# Interface changes in a minibinder against ribosomal protein S15

Target, 30S ribosomal protein S15 from Candidatus Naiadarchaeales: MVEKTKAKKKTKKAEPKEKKLSTQEVTETILDLARTGTPSVKIGHILKEEHGILNVKELTGKRITQILRENNLAPKLPADLNALIQKAASIRKHVATHKIDLEARYGLMLTESKIRSLAKYYKREKVLPVDWKYVAAERVA

Starting minibinder, 75 residues: DIIEDFKDDLEFYLELIVDIISFANDVIEDAEEEELDEEEKEEIISEVIKMVNNLLKDVIEDALDDIEIFIEQLQ

The target site ran from loop residues K99 and I100 along a helical surface to R124. L102, Y106, M109 and L110 formed a largely hydrophobic patch beside R105, followed by S113, S117 and the basic group R116, K120 and R124. Binder helix 1 spanned the site, while helix 2 met the hydrophobic patch. Residues numbered 99 and above belong to the target.

All structures and shifts in binding were computed, and none was checked by experiment. Each mutant was built from and compared with the reference, the best design so far.

## 1. V27E, D30E

Binder V27 rested against target R105, while D30 formed a salt bridge with that arginine and touched K99. The mutant ranked far lower than the starting design, and no reliable pose emerged. Neighbouring glutamates may have repelled each other or fitted poorly around R105, despite their complementary charge to it.

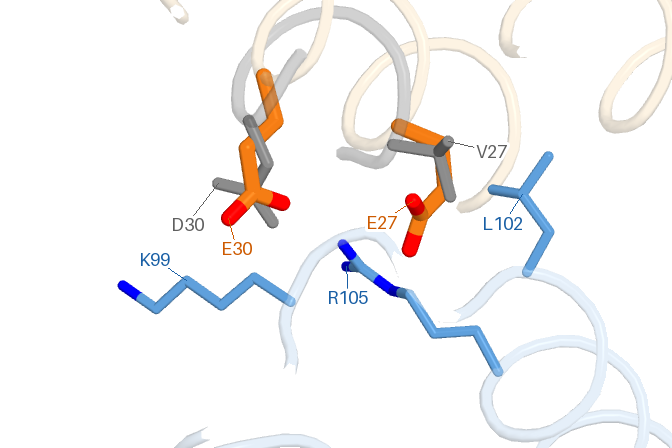
V27E and D30E overlaid on the reference pose, with old side chains gray, new ones orange, and target K99, L102 and R105 blue. Throughout, dashed lines are the polar contacts of just the one model drawn; the text follows the consensus of the predictions, so the two can differ.

## 2. D19Y, D30W, I44M

D19 and D30 had paired with target R116 and R105, respectively, and I44 lay against L102. The predicted effect was strongly negative. The binder could not be placed with confidence, possibly because bulky aromatics had replaced acids that served as anchors.

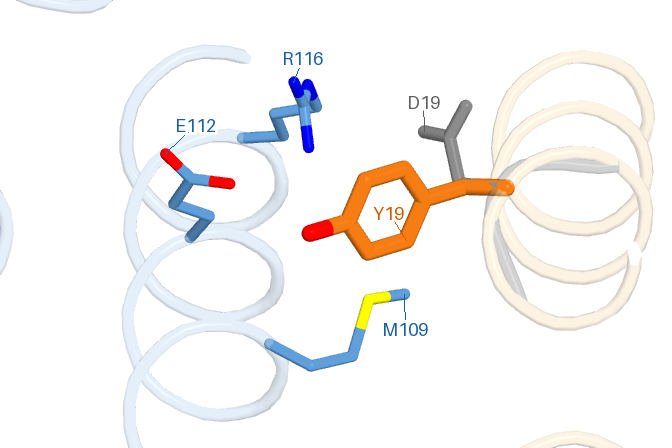
D19Y laid onto the reference pose, near target M109, E112 and R116.

## 3. F12M, F23L, A31L

The F12 ring covered target R116, S117 and K120, and F23 sat against R105, Y106 and M109. A31 only grazed I100. This mutant ranked much worse and had no dependable pose. Broad, flat rings probably covered these surfaces better than aliphatic chains could, although the added bulk at position 31 may also have mattered.

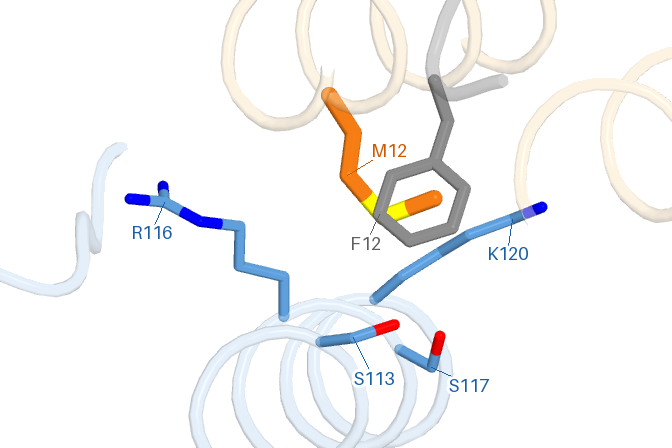
F12M beside target S113, R116, S117 and K120.

## 4. V27D, D30E

V27 and D30 both met target R105, with D30 also reaching K99. The mutant was predicted to bind far more weakly, and its placement was uncertain. A shorter acid at position 27 did not rescue the combination in mutant 1, suggesting a cost from losing the valine, lengthening D30, or both.

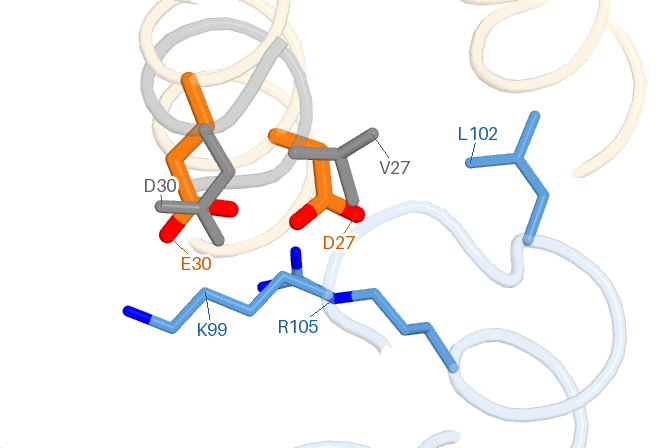
V27D and D30E superimposed on the reference pose, with target K99, L102 and R105.

## 5. L16V, D30H

L16 touched target S113, and D30 contacted R105 and K99. The pair of changes ranked far below the reference, leaving no trustworthy contacts to inspect. Histidine, being mostly neutral, would be a poor substitute in a salt bridge, and the shorter, β-branched valine is less suited to a helix than leucine.

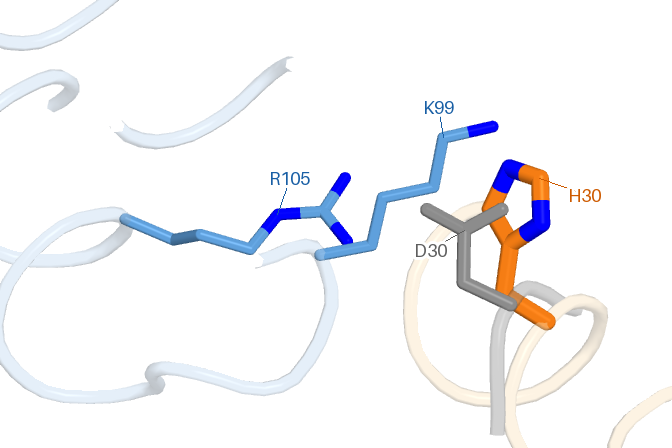
D30H laid onto the reference pose beside target K99 and R105.

## 6. D30L, M51V

D30 supplied the charge opposite target R105, while M51 reached from helix 2 to L102 and Y106. Predicted binding was much weaker, with no well-defined complex. Leucine cannot form a salt bridge and valine lacks the reach of methionine, so both helices may have lost grip.

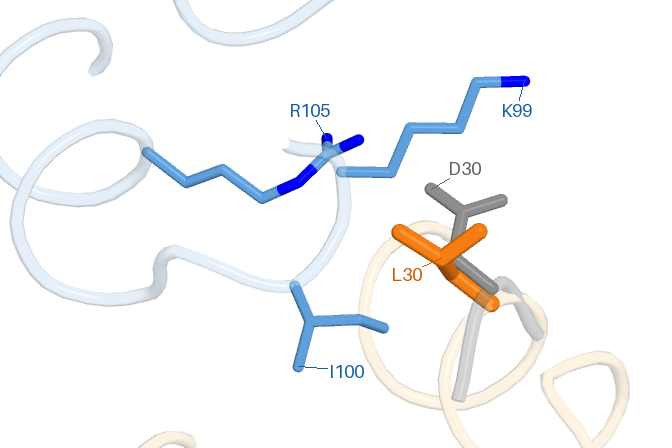
D30L with target K99, I100 and R105.

## 7. E47L, M51A

On helix 2, E47 and M51 both leaned on target L102, and M51 also met Y106. The mutant ranked lower and gave no reliable pose. With D30 intact, this suggested that helix 2 mattered too, perhaps because alanine left the hydrophobic patch poorly covered.

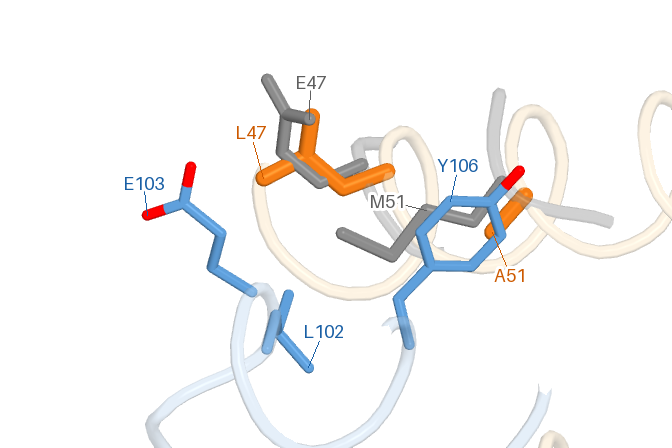
M51A and E47L facing target L102, E103 and Y106.

## 8. F23M, V27T

F23 had contacted target R105, Y106 and M109, with V27 also against R105. The ranking was essentially unchanged, and the starting design remained the reference.

M23 lay against target L108 and M109, while T27 kept the R105 contact and added a hydrogen bond to it. Elsewhere, binder D5 lost its hold on R124, and M51 left L102. The threonine hydroxyl may have offset the lost packing.

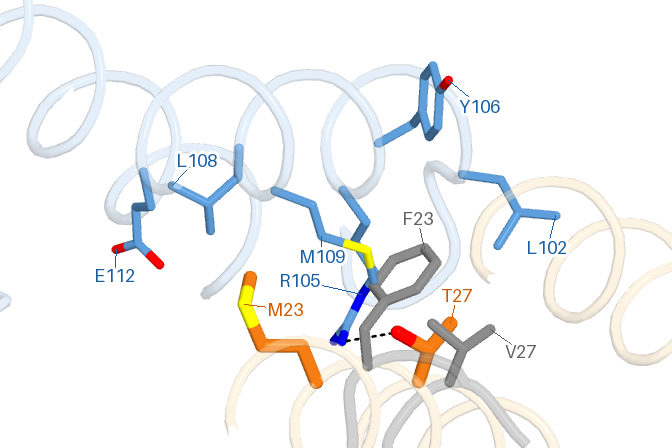
F23M and V27T among target R105, Y106, L108 and M109.

## 9. D30E, I44Y

D30 had engaged target R105 and K99, and I44 had touched L102. The predicted effect was negative, and the binding geometry was unresolved. Every mutant carrying D30E had lost ground, hinting that the length of this acid mattered, though tyrosine could also have crowded L102.

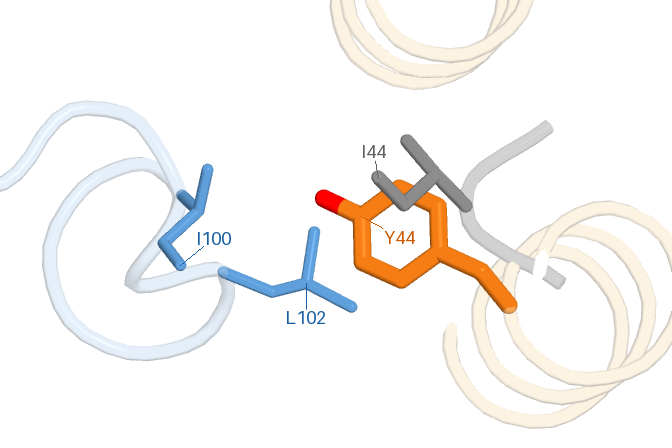
I44Y near target I100 and L102.

## 10. D19K, L55A

D19 formed a salt bridge with target R116, and L55 on helix 2 nestled against Y106, M109 and L110. The mutant was predicted to bind far more tightly and became the reference, carrying both changes forward.

K19 lay along R116 despite their like charges, and A55 only brushed Y106 and M109. Binder M51 gained contact with target E103, while D30 lost K99. These contacts did not readily explain the gain. One possibility was that a smaller residue at position 55 let helix 2 settle better, but neither change was tried alone.

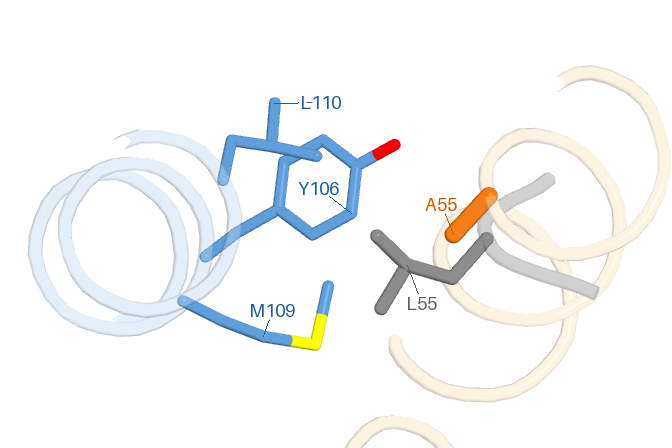
L55A opposite target Y106, M109 and L110.

## 11. I20K, A31I, E32L

I20 rested on target M109, whereas A31 and E32 had no consistent target contact in the new reference. This mutant ranked higher, and all three changes were kept.

K20 retained the M109 contact and hydrogen-bonded to S113. I31 grazed L102, L32 had no stable partner, and binder D8 gained a salt bridge to target K120. Lysine plausibly suited the edge of the hydrophobic patch, offering its hydrocarbon stem to methionine and its amine to serine, although its share of the gain was not isolated.

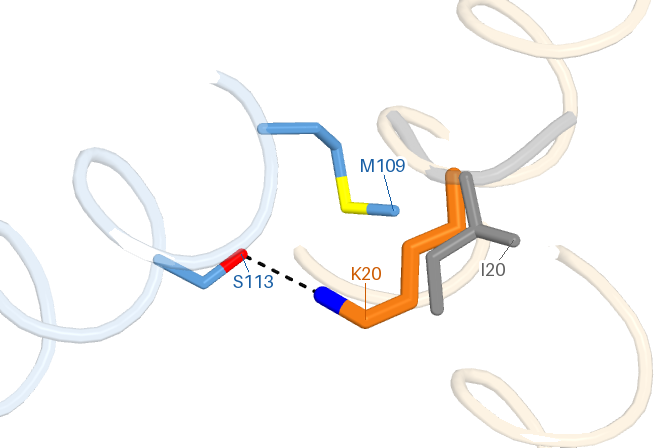
I20K with target M109 and S113.

## 12. K19L, F23M

K19 sat beside target R116, and F23 spanned R105, Y106 and M109. The mutant ranked far worse and could not be positioned reliably. Any relief of charge repulsion at position 19 was apparently insufficient. F23M had been tolerated alongside V27T in mutant 8, so the loss could have reflected K19L, the absence of T27, or a greater need for the ring in this reference.

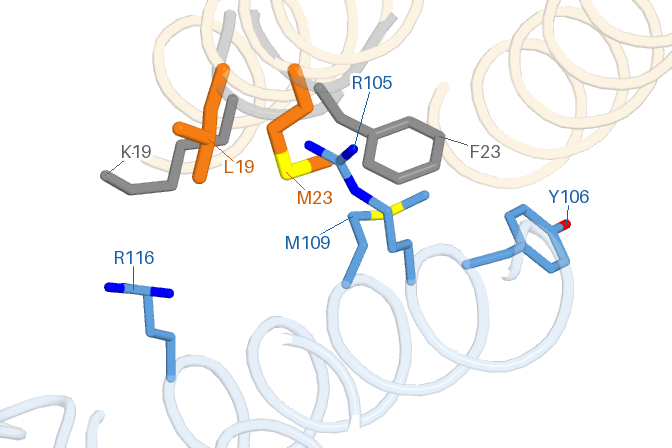
F23M and K19L overlaid on the reference pose, with target R105, Y106, M109 and R116.

## 13. D9W, F23L

D9 made salt bridges to target K120 and R124, and F23 covered R105, Y106 and M109. The predicted effect was large and negative, with no credible pose. Tryptophan could not replace the charge pairing, and leucine may have covered the central patch less well. As in mutant 3, the cost of F23L could not be separated out.

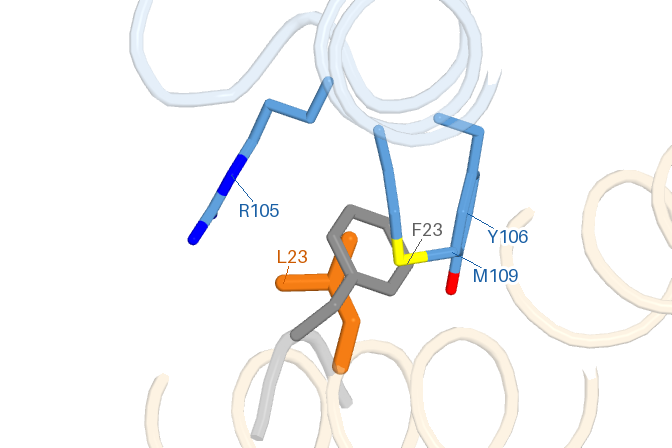
F23L against target R105, Y106 and M109.

## 14. L16E, I44K

L16 lay against target S113, and I44 against L102. Tighter binding was predicted, and the mutant became the reference with both changes.

E16 hydrogen-bonded to S113 and formed a salt bridge with R116, while K44 preserved the L102 contact. Binder K20 now sat close to the like charge of R116, and the bridge from D8 to K120 was lost. Glutamate probably matched this polar, basic spot better than leucine, giving R116 the acidic partner it had lacked since D19K. I44K may also have contributed.

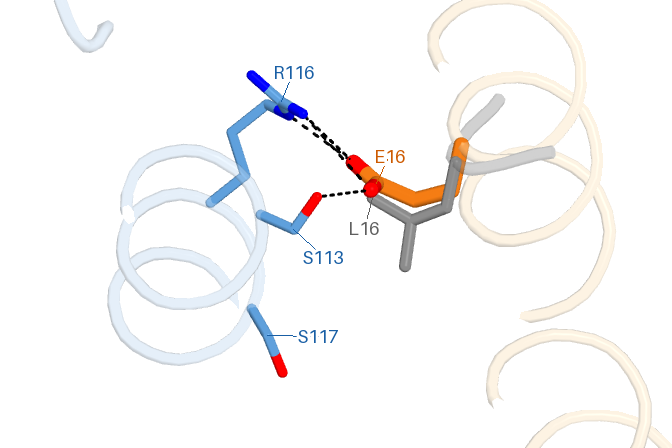
L16E beside target S113, R116 and S117.

## 15. D5N, V27T, N54I

D5 touched target R124, V27 touched R105, and N54 skimmed Y106. The mutant ranked about level with the reference and was not kept. N5 added a backbone hydrogen bond with R124, T27 hydrogen-bonded to R105, and I54 remained marginal. The new bonds may have done little more than replace bonds to water.

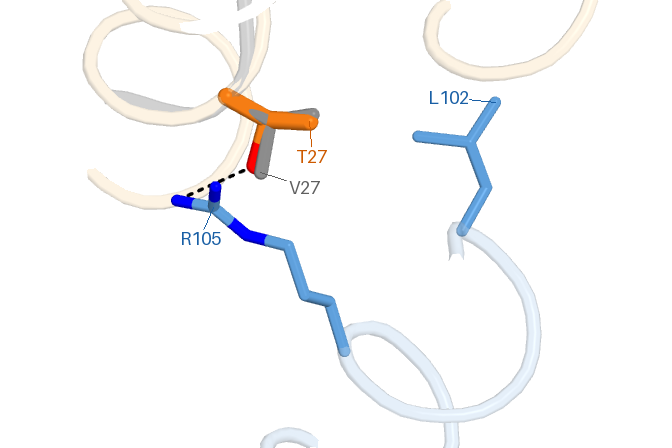
V27T near target L102 and R105.

## 16. D9E, V48I, N54D

D9 paired with target K120 and R124, V48 rested on L102, and N54 lay at the fringe of Y106. The predicted effect was neutral, so the reference stood.

E9 kept the salt bridges, suggesting that charge mattered more than length here. I48 only brushed L102, as D54 did Y106. Binder A55 gained packing against Y106, while D5 lost it against R124.

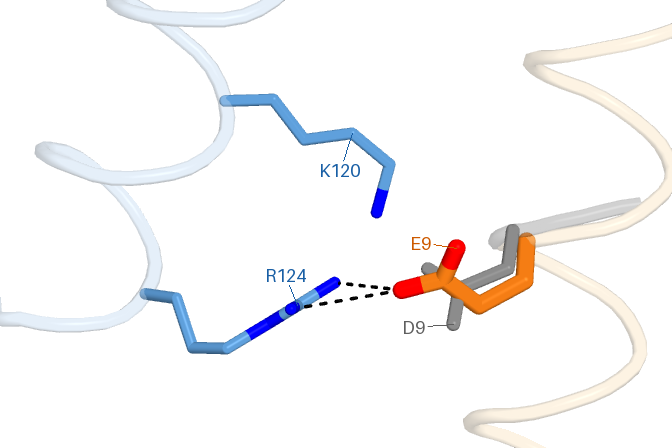
D9E with target K120 and R124.

## Final design and what the target favored

The best design was mutant 14, which ranked far higher than the start and had a confidently predicted interface. It carried L16E, D19K, I20K, A31I, E32L, I44K and L55A.

Final sequence: DIIEDFKDDLEFYLEEIVKKISFANDVIEDILEEELDEEEKEEKISEVIKMVNNALKDVIEDALDDIEIFIEQLQ

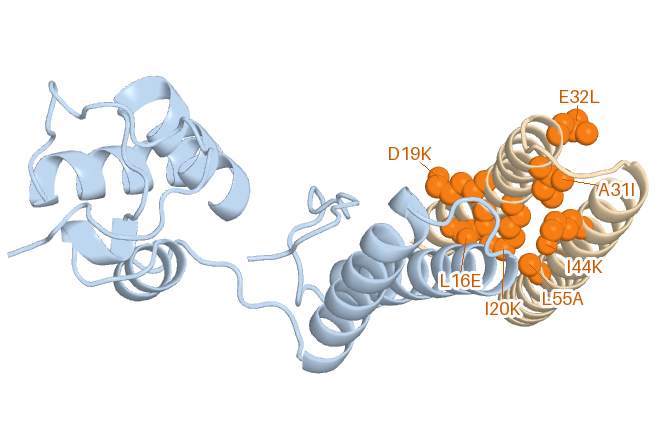
The whole final complex, with the target pale blue, the binder pale orange and side chains that differ from the start as orange spheres.

The predictions favored acids spaced along binder helix 1 opposite the target's basic residues: aspartate or glutamate at position 9 for K120 and R124, glutamate at 16 for R116 and S113, and aspartate at 30 for R105. Between them, they favored aromatic rings at 12 and 23, a long chain with a polar tip at 20, and valine or threonine at 27.

On helix 2, the favored design covered target L102 with K44, E47, V48 and M51, the last also reaching E103 and Y106. A small alanine at 55 together with lysine at 19 gave the largest predicted gain, even though it sacrificed packing and a salt bridge.

The predictions disfavored mutants that replaced D30, put an acid at 27, shortened M51, removed the charge at 9 or the ring at 12, or put leucine at 23. Methionine at 23 was tolerated in only one setting. Every mutant combined several changes, so these preferences were better supported for the combinations than for any single residue.